# Residue swaps in an antibody Fv against a G3BP-like NTF2 domain

The target was the NTF2 domain of a putative G3BP-like protein from *Schizosaccharomyces pombe*.

Target (residues unprefixed): IGWMFVQEYYTYLNKEPNRLHCFYTKKSTLIHGDEGESISLCHGQQEIHNKILDLDFQNCKVLISNVDSLASSNGGIVIQVLGEMSNKGKLSRKFAQTFFLAEQPNGYFVLNDIFRF

Starting Fv (residues prefixed H: or L:, numbered sequentially along each chain): VH: EVQLVESGGGLVQPGGSLRLSCAASGFSTSSYFMNWVRQAPGKGLEWVGEIMTGAVVTTTHYAESVKGRFTISRDDSKNSLYLQMNSLKTEDTAVYYCARDPSFWERTSGEDYDDPPWGQGTTVTVSS VL: DIVMTQTPLSLSVTPGQPASISCKSSQSLLYRRGKSDLNWVLQKPGQSPQRLIYEGSNRDSGVPDRFSGSGSGTDFTLKISRVEAEDVGVYYCMQHSLFPTFGQGTKLEIK

This is the structural model for those sequences.
Amino acid sequence: IGWMFVQEYYTYLNKEPNRLHCFYTKKSTLIHGDEGESISLCHGQQEIHNKILDLDFQNCKVLISNVDSLASSNGGIVIQVLGEMSNKGKLSRKFAQTFFLAEQPNGYFVLNDIFRF
Amino acid sequence: EVQLVESGGGLVQPGGSLRLSCAASGFSTSSYFMNWVRQAPGKGLEWVGEIMTGAVVTTTHYAESVKGRFTISRDDSKNSLYLQMNSLKTEDTAVYYCARDPSFWERTSGEDYDDPPWGQGTTVTVSS
Amino acid sequence: DIVMTQTPLSLSVTPGQPASISCKSSQSLLYRRGKSDLNWVLQKPGQSPQRLIYEGSNRDSGVPDRFSGSGSGTDFTLKISRVEAEDVGVYYCMQHSLFPTFGQGTKLEIK
């Protein structure tokens, strides 16, 4: 499950970033920023969508070095990704991204997303 | 040939329920975002809801006017999409269409970015 | 919700003459440099809707080249260079940035 999710998520980020919000719901929260940066939490699909568009992913290439997944409470899954990201052809930057997938009827959704360079 | 056929419409009293079906052929509903759109008599088009299906993630989203009352689901074995409508109101009276949104695979493959024809629609009338 | 505002709401055109329909969104529809998630949809009398233009300016297969879309961000235009009788119907702009919303529609009639 972990690798399948990660592969699909970063494929969307590379090819269709305008659809990444579909991985989330109104209950979801997202943090995206640099190490040590003070940033506000994005809550709900609208704020998450607006944040993703503001990040302006264009031909963003992701090289994944590690994917770890752990079963968690209530059928949820914690996923941690370590990798490098190059957006707009710029030099790659290392990142860590942590997802919590919450279980629902018919599948999962991203409840929490924490991204830091 | 890509085809979408809606069914299950009818006359229902306010507070009642109906389940609409959308049978697809010529493509797999699990490979695309699928939508319900409605059109009240003499009015324009209004989006109702969407189901996104990935390998792991499945999400649904609804217009505010139908949240909590309508539920979208799919059945992969029948290649079909459903709209369960509960607590129906007179303002829900409309022709209901299902529609495919192009998958990102087709967008990224360089093939024609064509939207298939919508189905013929199914009519729901909510009246006392 | 992103509000889509069309003008005009009704249009009568002599066959062979051009027509132009404007669509404005309450928010930018850009999702990539030069790409906006804006579609134009035609509903002919007694028929189901069909898409004509996607991403602001790209024609669907089989759509005559007399139809053209332009604009970016918040302001979009559909032009028909020479209106034909088969072009009658209601034209909608539709965005799919977050959740789909439609303009009010523009009814095109032959004068």
């Amino acid at each position: 499950i972990g690798w399948m999710f990660v592969q699909e998520y970063y494929t969307y980020l590379n090819k269709e970033p305008n659809r990444l919000h579909c991985f989330y719901t109104k209950k979801s929260t997202l943090i995206h920023g640099d190490e040590g940066e003070s940033i506000s939490l994005c809550h709900g699909q609208q704020e998450i969508h607006n944040k993703i568009l503001d990040l302006d992913f264009q031909n963003c290439k992701v090289l994944i070095s590690n994917v770890d997944s752990l079963a968690s409470s209530n059928g949820g899954i914690v996923i941690q990704v370590l990798g490098e990201m190059s957006n707009k052809g710029k030099l790659s930057r290392k990142f860590a991204q942590t997802f919590f997938l919450a279980e629902q009827p018919n599948g999962y959704f991203v409840l929490n997303d924490i991204f830091r360079f | 040939e890509v085809q979408l056929v809606e069914s299950g419409g009818g006359l229902v009293q306010p507070g009642g329920s109906l389940r609409l079906s959308c049978a697809a052929s010529g493509f797999s509903t699990s490979s695309y975002f699928m939508n319900w759109v409605r059109q009240a008599p003499g009015k324009g088009l209004e989006w109702v809801g969407e189901i996104m299906t990935g390998a792991v993630v499945t999400t649904t989203h609804y217009a505010e006017s139908v949240k909590g009352r309508f539920t979208i689901s799919r059945d992969d074995s029948k290649n079909s999409l459903y709209l369960q409508m509960n607590s129906l109101k007179t303002e829900d009276t409309a022709v209901y269409y299902c529609a495919r949104d192009p998958s990102f695979w087709e967008r990224t493959s360089g093939e024609d970015y064509d939207d298939p024809p919508w189905g013929q629609g199914t009519t729901v009338t909510v009246s006392s | 919700d992103i509000v889509m505002t069309q003008t005009p709401l009704s249009l009568s055109v002599t066959p062979g003459q051009p027509a132009s329909i404007s669509c404005k969104s309450s928010q930018s529809l850009l999702y990539r440099r030069g790409k906006s998630d804006l579609n134009w949809v035609l509903q002919k009398p007694g028929q189901s809707p069909q898409r004509l233009i996607y991403e602001g300016s790209n024609r669907d297969s089989g759509v005559p080249d007399r139809f053209s879309g332009s604009g970016s961000g918040t302001d979009f235009t559909l032009k028909i260079s020479r209106v034909e009788a088969e072009d009658v119907g209601v034209y909608y702009c539709m965005q799919h940035s977050l959740f789909p919303t439609f303009g009010q529609g523009t009814k095109l009639e032959i004068k």

All structures and effects on binding were predicted by computer, not measured.

## Design 1: H:F104I, L:S97Q, L:L98V

Isoleucine replaced H:Phe104, which lay against Thr11, Tyr12, Lys15 and Glu16. Glutamine replaced L:Ser97, which hydrogen-bonded to His49, and valine replaced L:Leu98, which sat among His21, Gln45, Gln46 and His49.

Relative to the starting Fv, these swaps seemed to disfavor complex formation, so it remained the template, the best design so far. No reliable pose emerged to explain why.

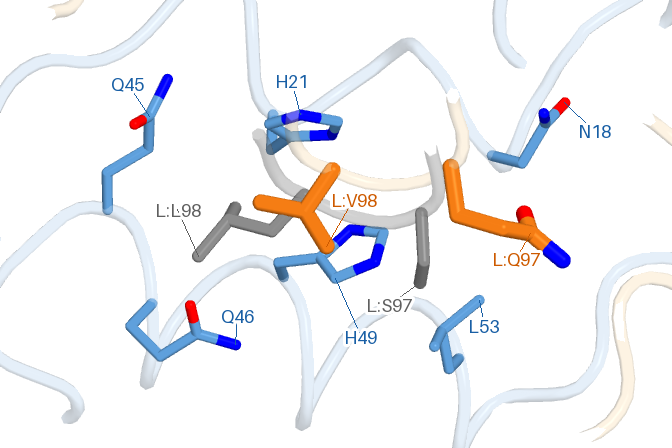
L:L98V and L:S97Q near His21, Gln45 and His49, with old side chains gray, new ones orange and target residues blue. Throughout, dashed lines are the polar contacts of just the one model drawn; the description keeps to bonds found in a majority of the models.

## Design 2: H:V57W, H:W105H, H:R107W

Tryptophans replaced H:Val57, which touched Phe5, Phe23 and Tyr108, and H:Arg107, which paired with Glu16. H:Trp105, grazing Thr11, became histidine.

So edited, the binder was predicted to bind less strongly. H:Trp57 kept its partners, but the pose shifted and H:Val56 left Ile1 and Phe5. Crowding may have contributed, as may the lost salt bridge.

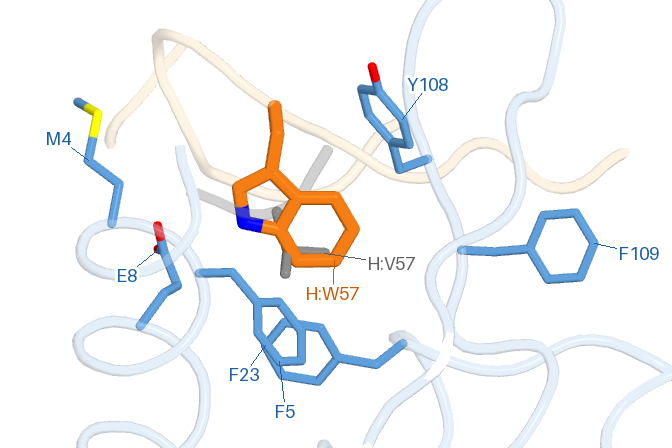
H:V57W near Phe5, Phe23 and Tyr108, with the old binder overlaid on the new pose.

## Design 3: H:S103I, L:S97F, L:L98F

H:Ser103, without a steady partner, became isoleucine. In CDR-L3, L:Ser97 and L:Leu98, both contacting His49, became phenylalanines.

The modelled complex appeared about as stable as the template, which stayed. L:Phe97 covered His49 and Leu53, L:Phe98 kept leucine's neighbors, and H:Ile103 made only glancing contacts. Losses elsewhere, including H:Phe33 against Tyr12, perhaps offset the added packing.

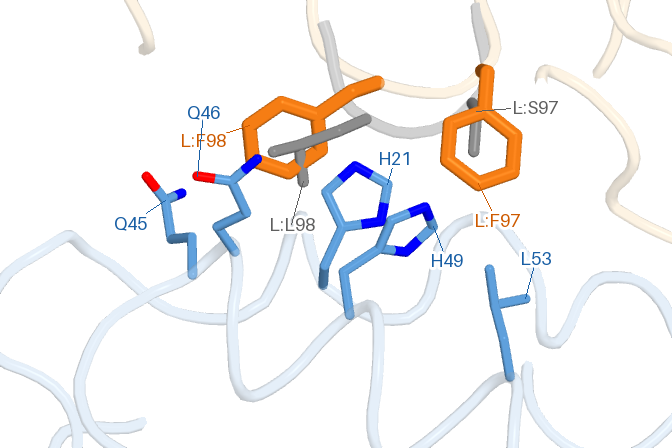
L:L98F and L:S97F near His21, His49 and Leu53.

## Design 4: H:D112Y, L:D37L, L:L98F

H:Asp112, with no lasting contact, became tyrosine. L:Asp37, salt-bridged to Arg19, became leucine, and L:Leu98, beside His21 and His49, became phenylalanine.

Relative to the template, the swaps were predicted to favor complex formation, and all were carried forward. L:Leu37 met Asn18, H:Glu50 took over the Arg19 bridge, and H:Tyr112 found no partner. L:Phe98 may have covered its patch more fully, though no swap was tested alone.

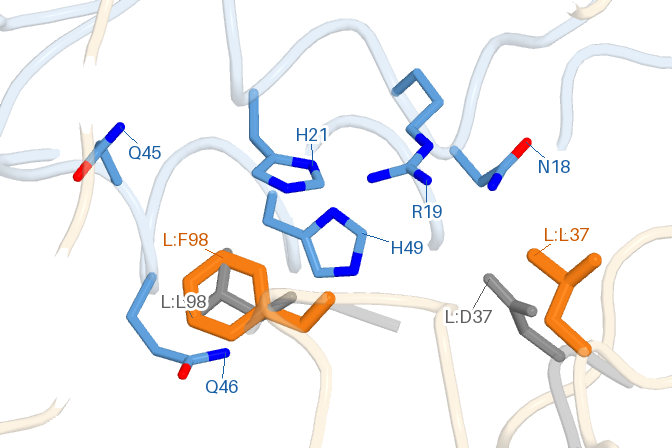
L:L98F and L:D37L near Asn18, Arg19, His21 and His49.

## Design 5: H:G54T, H:T58K, L:L37T

Threonines replaced H:Gly54, which brushed Glu8, and L:Leu37, which rested on Asn18. H:Thr58, hydrogen-bonded to Gln104, Asn106 and Tyr108, became lysine.

This binder was expected to bind less strongly and was dropped. H:Thr54 gained a hydrogen bond to Glu8, but L:Thr37 scarcely reached Asn18, and H:Val57 left Tyr108 and Phe109. Lost packing plausibly outweighed the new bond.

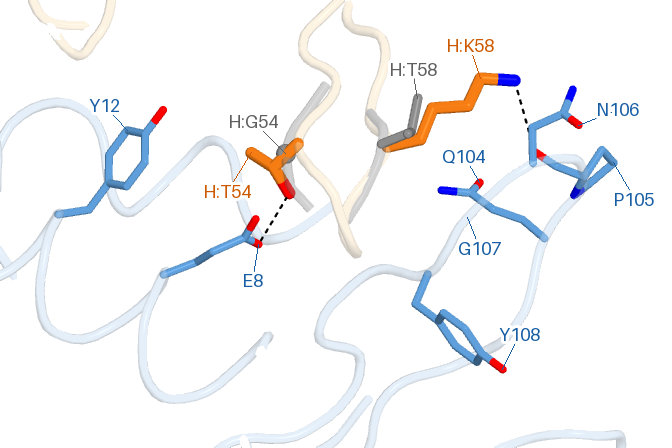
H:T58K and H:G54T near Glu8, Gln104 and Tyr108.

## Design 6: H:V56I, H:V57I, H:T58S

In CDR-H2, isoleucines replaced H:Val56 and H:Val57, which both touched Phe5 and Tyr108. H:Thr58, against Asn106, became serine.

The computed complex appeared less stable than the template. The isoleucines kept most partners, but H:Ile57 lost Tyr108, and H:Ser58 lost the Gln104 bond and Asn106 packing. This hydrophobic patch may have had little room for longer side chains.

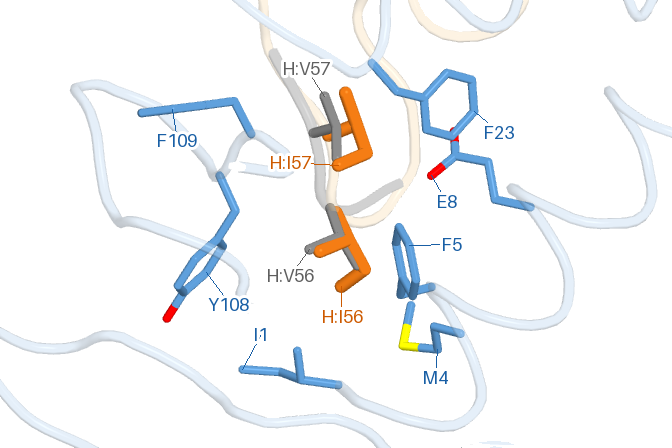
H:V56I and H:V57I near Met4, Phe5, Phe23 and Tyr108.

## Design 7: H:M52F, H:A55K

H:Met52, lying on Cys22 and Phe23, became phenylalanine. H:Ala55, whose backbone bonded to Glu8, became lysine.

In the prediction, the pair seemed to favor complex formation slightly, and it entered the template. H:Phe52 additionally reached Tyr12, while H:Lys55 kept the bond and lay along Met4 and Glu8. Either could have helped by burying more surface.

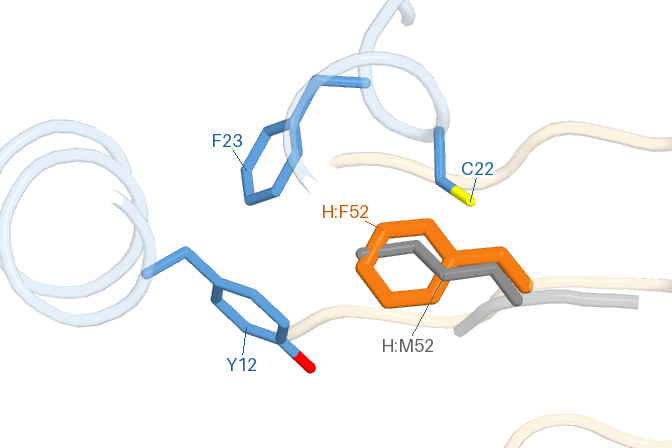
H:M52F near Tyr12, Cys22 and Phe23.

## Design 8: H:G54R, L:L37Y

Arginine replaced H:Gly54 beside Glu8, and tyrosine replaced L:Leu37 on Asn18.

With these swaps, predicted binding was weaker. H:Arg54 formed a salt bridge with Glu8 and L:Tyr37 hydrogen-bonded to Glu16, but H:Glu50 lost Arg19 and H:Lys55 lost its backbone bond. The larger side chains apparently gained contacts at the expense of existing ones.

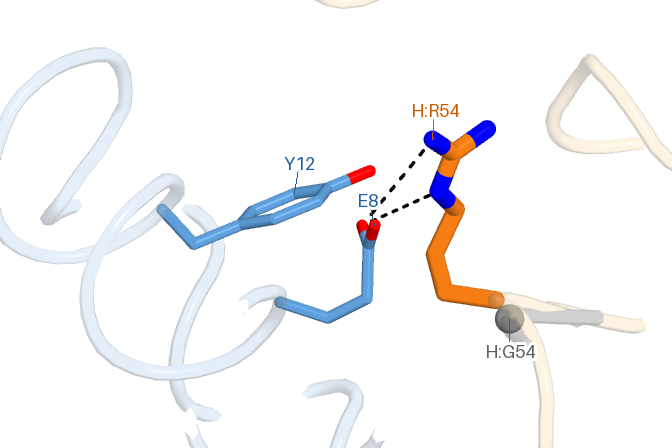
H:G54R near Glu8 and Tyr12.

## Design 9: H:E50Y, L:H96D, L:F98W

H:Glu50, paired with Arg19, became tyrosine, and L:His96, skimming Arg19, became aspartate. L:Phe98, against His21, Gln46 and His49, became tryptophan.

The modelled complex appeared about as stable as the template, which was retained. L:Asp96 now bridged to Arg19, H:Tyr50 touched Cys22, and L:Trp98 kept the same neighbors. One carboxylate probably stood in for another.

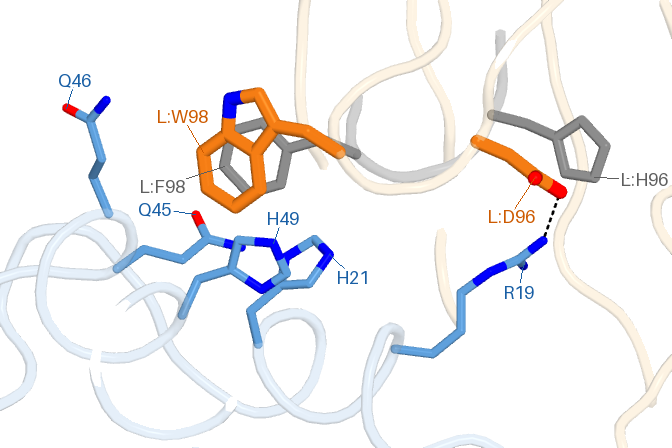
L:F98W and L:H96D near Arg19, His21 and His49.

## Design 10: H:K55Y, H:T59L, H:F104E

H:Lys55, on Met4 and Glu8, became tyrosine. H:Thr59, bonded to the Cys22 backbone, became leucine. H:Phe104, on Lys15 and Glu16, became glutamate.

Relative to the template, the swaps were predicted to disfavor complex formation. H:Tyr55 lost Glu8, and H:Leu59 took over Cys22 and Phe23 from H:Phe52. Either change might have hurt, as might placing H:Glu104 beside the like-charged Glu16.

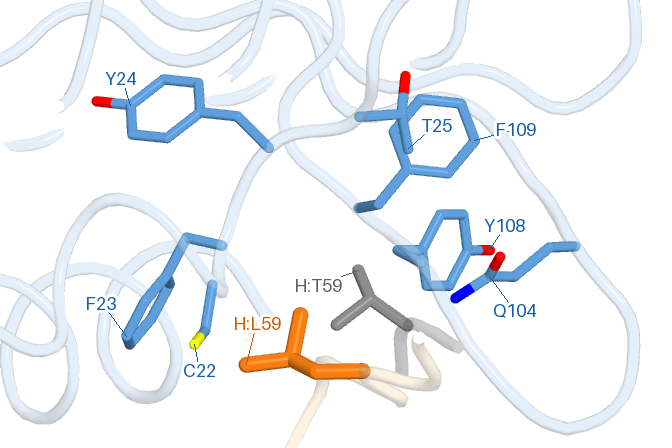
H:T59L near Cys22, Phe23 and Tyr108.

## Design 11: H:T58S, H:F104E, H:R107P

Serine replaced H:Thr58 at Asn106, glutamate replaced H:Phe104 at Lys15 and Glu16, and proline replaced H:Arg107, which paired with Glu16.

This binder was expected to bind about as strongly, and the template stood. H:Ser58 kept the Tyr108 backbone bond, H:Glu104 again faced Glu16, and H:Pro107 lost contact. The tolerance suggested that these CDR-H3 contacts mattered little, unless serine compensated.

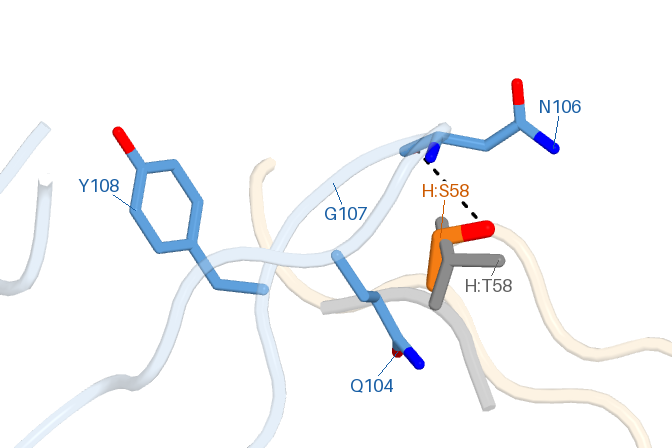
H:T58S near Gln104, Asn106 and Tyr108.

## Design 12: H:G54A, H:T58S, L:S97F

Alanine replaced H:Gly54 near Glu8, and serine replaced H:Thr58 at Asn106. L:Ser97, by then only brushing Asn18, His21 and His49, became phenylalanine.

Carrying these swaps, the computed complex appeared more stable, and this design became the template. L:Phe97 lay on His49 and Leu53, H:Ser58 hydrogen-bonded to Gln104 and the Gly107 backbone, and H:Ala54 merely grazed Glu8. Aromatic packing and rearranged bonds may have cooperated, since neither L:S97F nor H:T58S had brought a gain in other combinations.

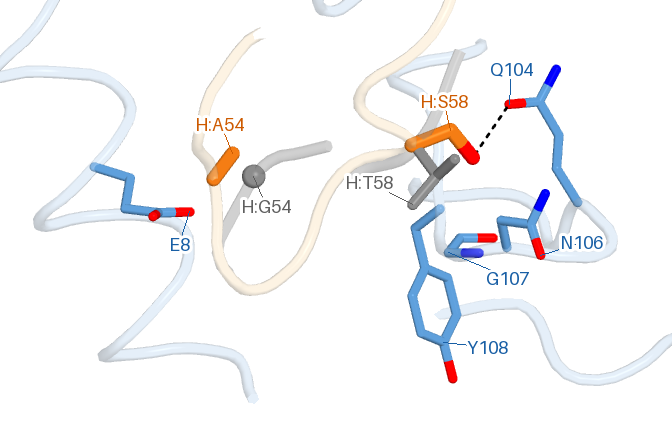
H:T58S and H:G54A near Glu8, Gln104 and Gly107.

## Design 13: H:T53M, L:Y31L, L:R33S

H:Thr53, whose backbone bonded to Tyr12, became methionine. In CDR-L1, L:Tyr31, on Asn18 and Leu53, became leucine, and L:Arg33, skimming Gln58, became serine.

Against the template, the swaps were predicted to disfavor complex formation. H:Met53 touched Asn106 instead of Tyr12, L:Leu31 kept only Leu53, and L:Ser33 stayed peripheral. Losing the Tyr12 and Asn18 contacts was a plausible cause.

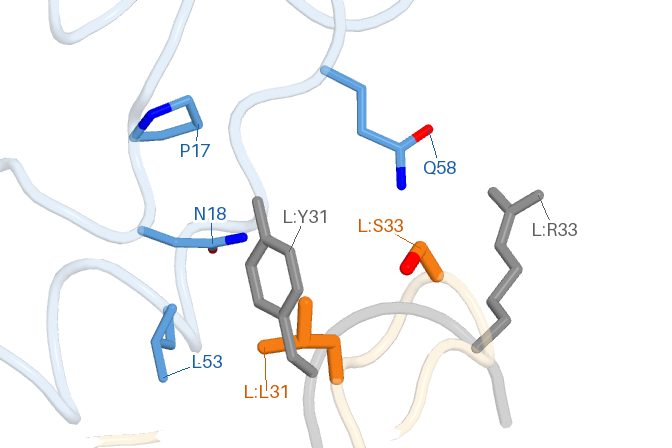
L:Y31L and L:R33S near Asn18, Leu53 and Gln58.

## Design 14: H:T53M, H:S58T, L:F97S

Methionine again replaced H:Thr53 at Tyr12. H:Ser58, bonded to Gln104 and Gly107, reverted to threonine, and L:Phe97, on His49 and Leu53, to serine.

So edited, the binder was predicted to bind far less strongly. The pose shifted, H:Met53 lacked a partner, H:Thr58 returned to Asn106, and L:Ser97 hardly touched the target. Weakening both chains' contacts together probably explained the large drop.

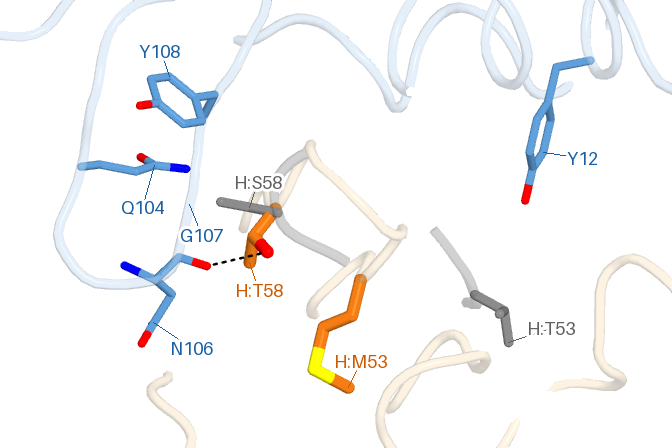
H:S58T and H:T53M near Tyr12, Gln104 and Asn106.

## Design 15: H:D101L, H:S103I

In CDR-H3, H:Asp101, salt-bridged to Arg19, became leucine, and H:Ser103, grazing Glu16, became isoleucine.

The modelled complex appeared less stable than the template. H:Leu101 made no lasting contact, while H:Ile103 pressed against Glu16 and Arg19. Nonpolar contact with charged residues was likely a poor substitute for an ion pair.

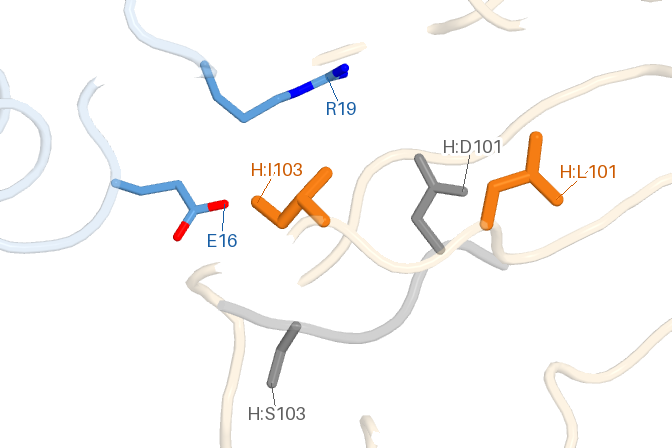
H:S103I and H:D101L near Glu16 and Arg19, with the old binder overlaid on the new pose.

## The resulting Fv

Design 12 was best overall, carrying H:M52F, H:G54A, H:A55K, H:T58S, H:D112Y, L:D37L, L:S97F and L:L98F. Its predicted binding was far better than the starting Fv's, with moderate confidence in the interface.

Final Fv: VH: EVQLVESGGGLVQPGGSLRLSCAASGFSTSSYFMNWVRQAPGKGLEWVGEIFTAKVVSTTHYAESVKGRFTISRDDSKNSLYLQMNSLKTEDTAVYYCARDPSFWERTSGEYYDDPPWGQGTTVTVSS VL: DIVMTQTPLSLSVTPGQPASISCKSSQSLLYRRGKSLLNWVLQKPGQSPQRLIYEGSNRDSGVPDRFSGSGSGTDFTLKISRVEAEDVGVYYCMQHFFFPTFGQGTKLEIK

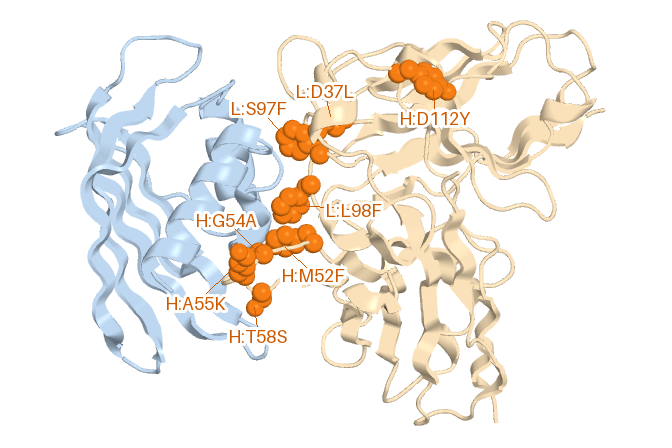
The final complex, with the target pale blue, the binder pale orange and changed side chains as orange spheres.

## What the predictions favored

In CDR-H2, the predictions favored compact H:Val56 and H:Val57 on the hydrophobic patch around Phe5 and Tyr108, backbone pairing with Tyr108, and a small hydrogen-bonding residue at H:58. In CDR-L3, they favored aromatic rings at L:97 and L:98 around His49. Arg19 was best met by carboxylates, from H:Asp101 and either H:Glu50 or L:Asp96.

Designs fared worse with enlarged valines, methionine at H:53, threonine or arginine at H:54, or leucine at H:101. Because swaps always came in groups, each preference remained an inference.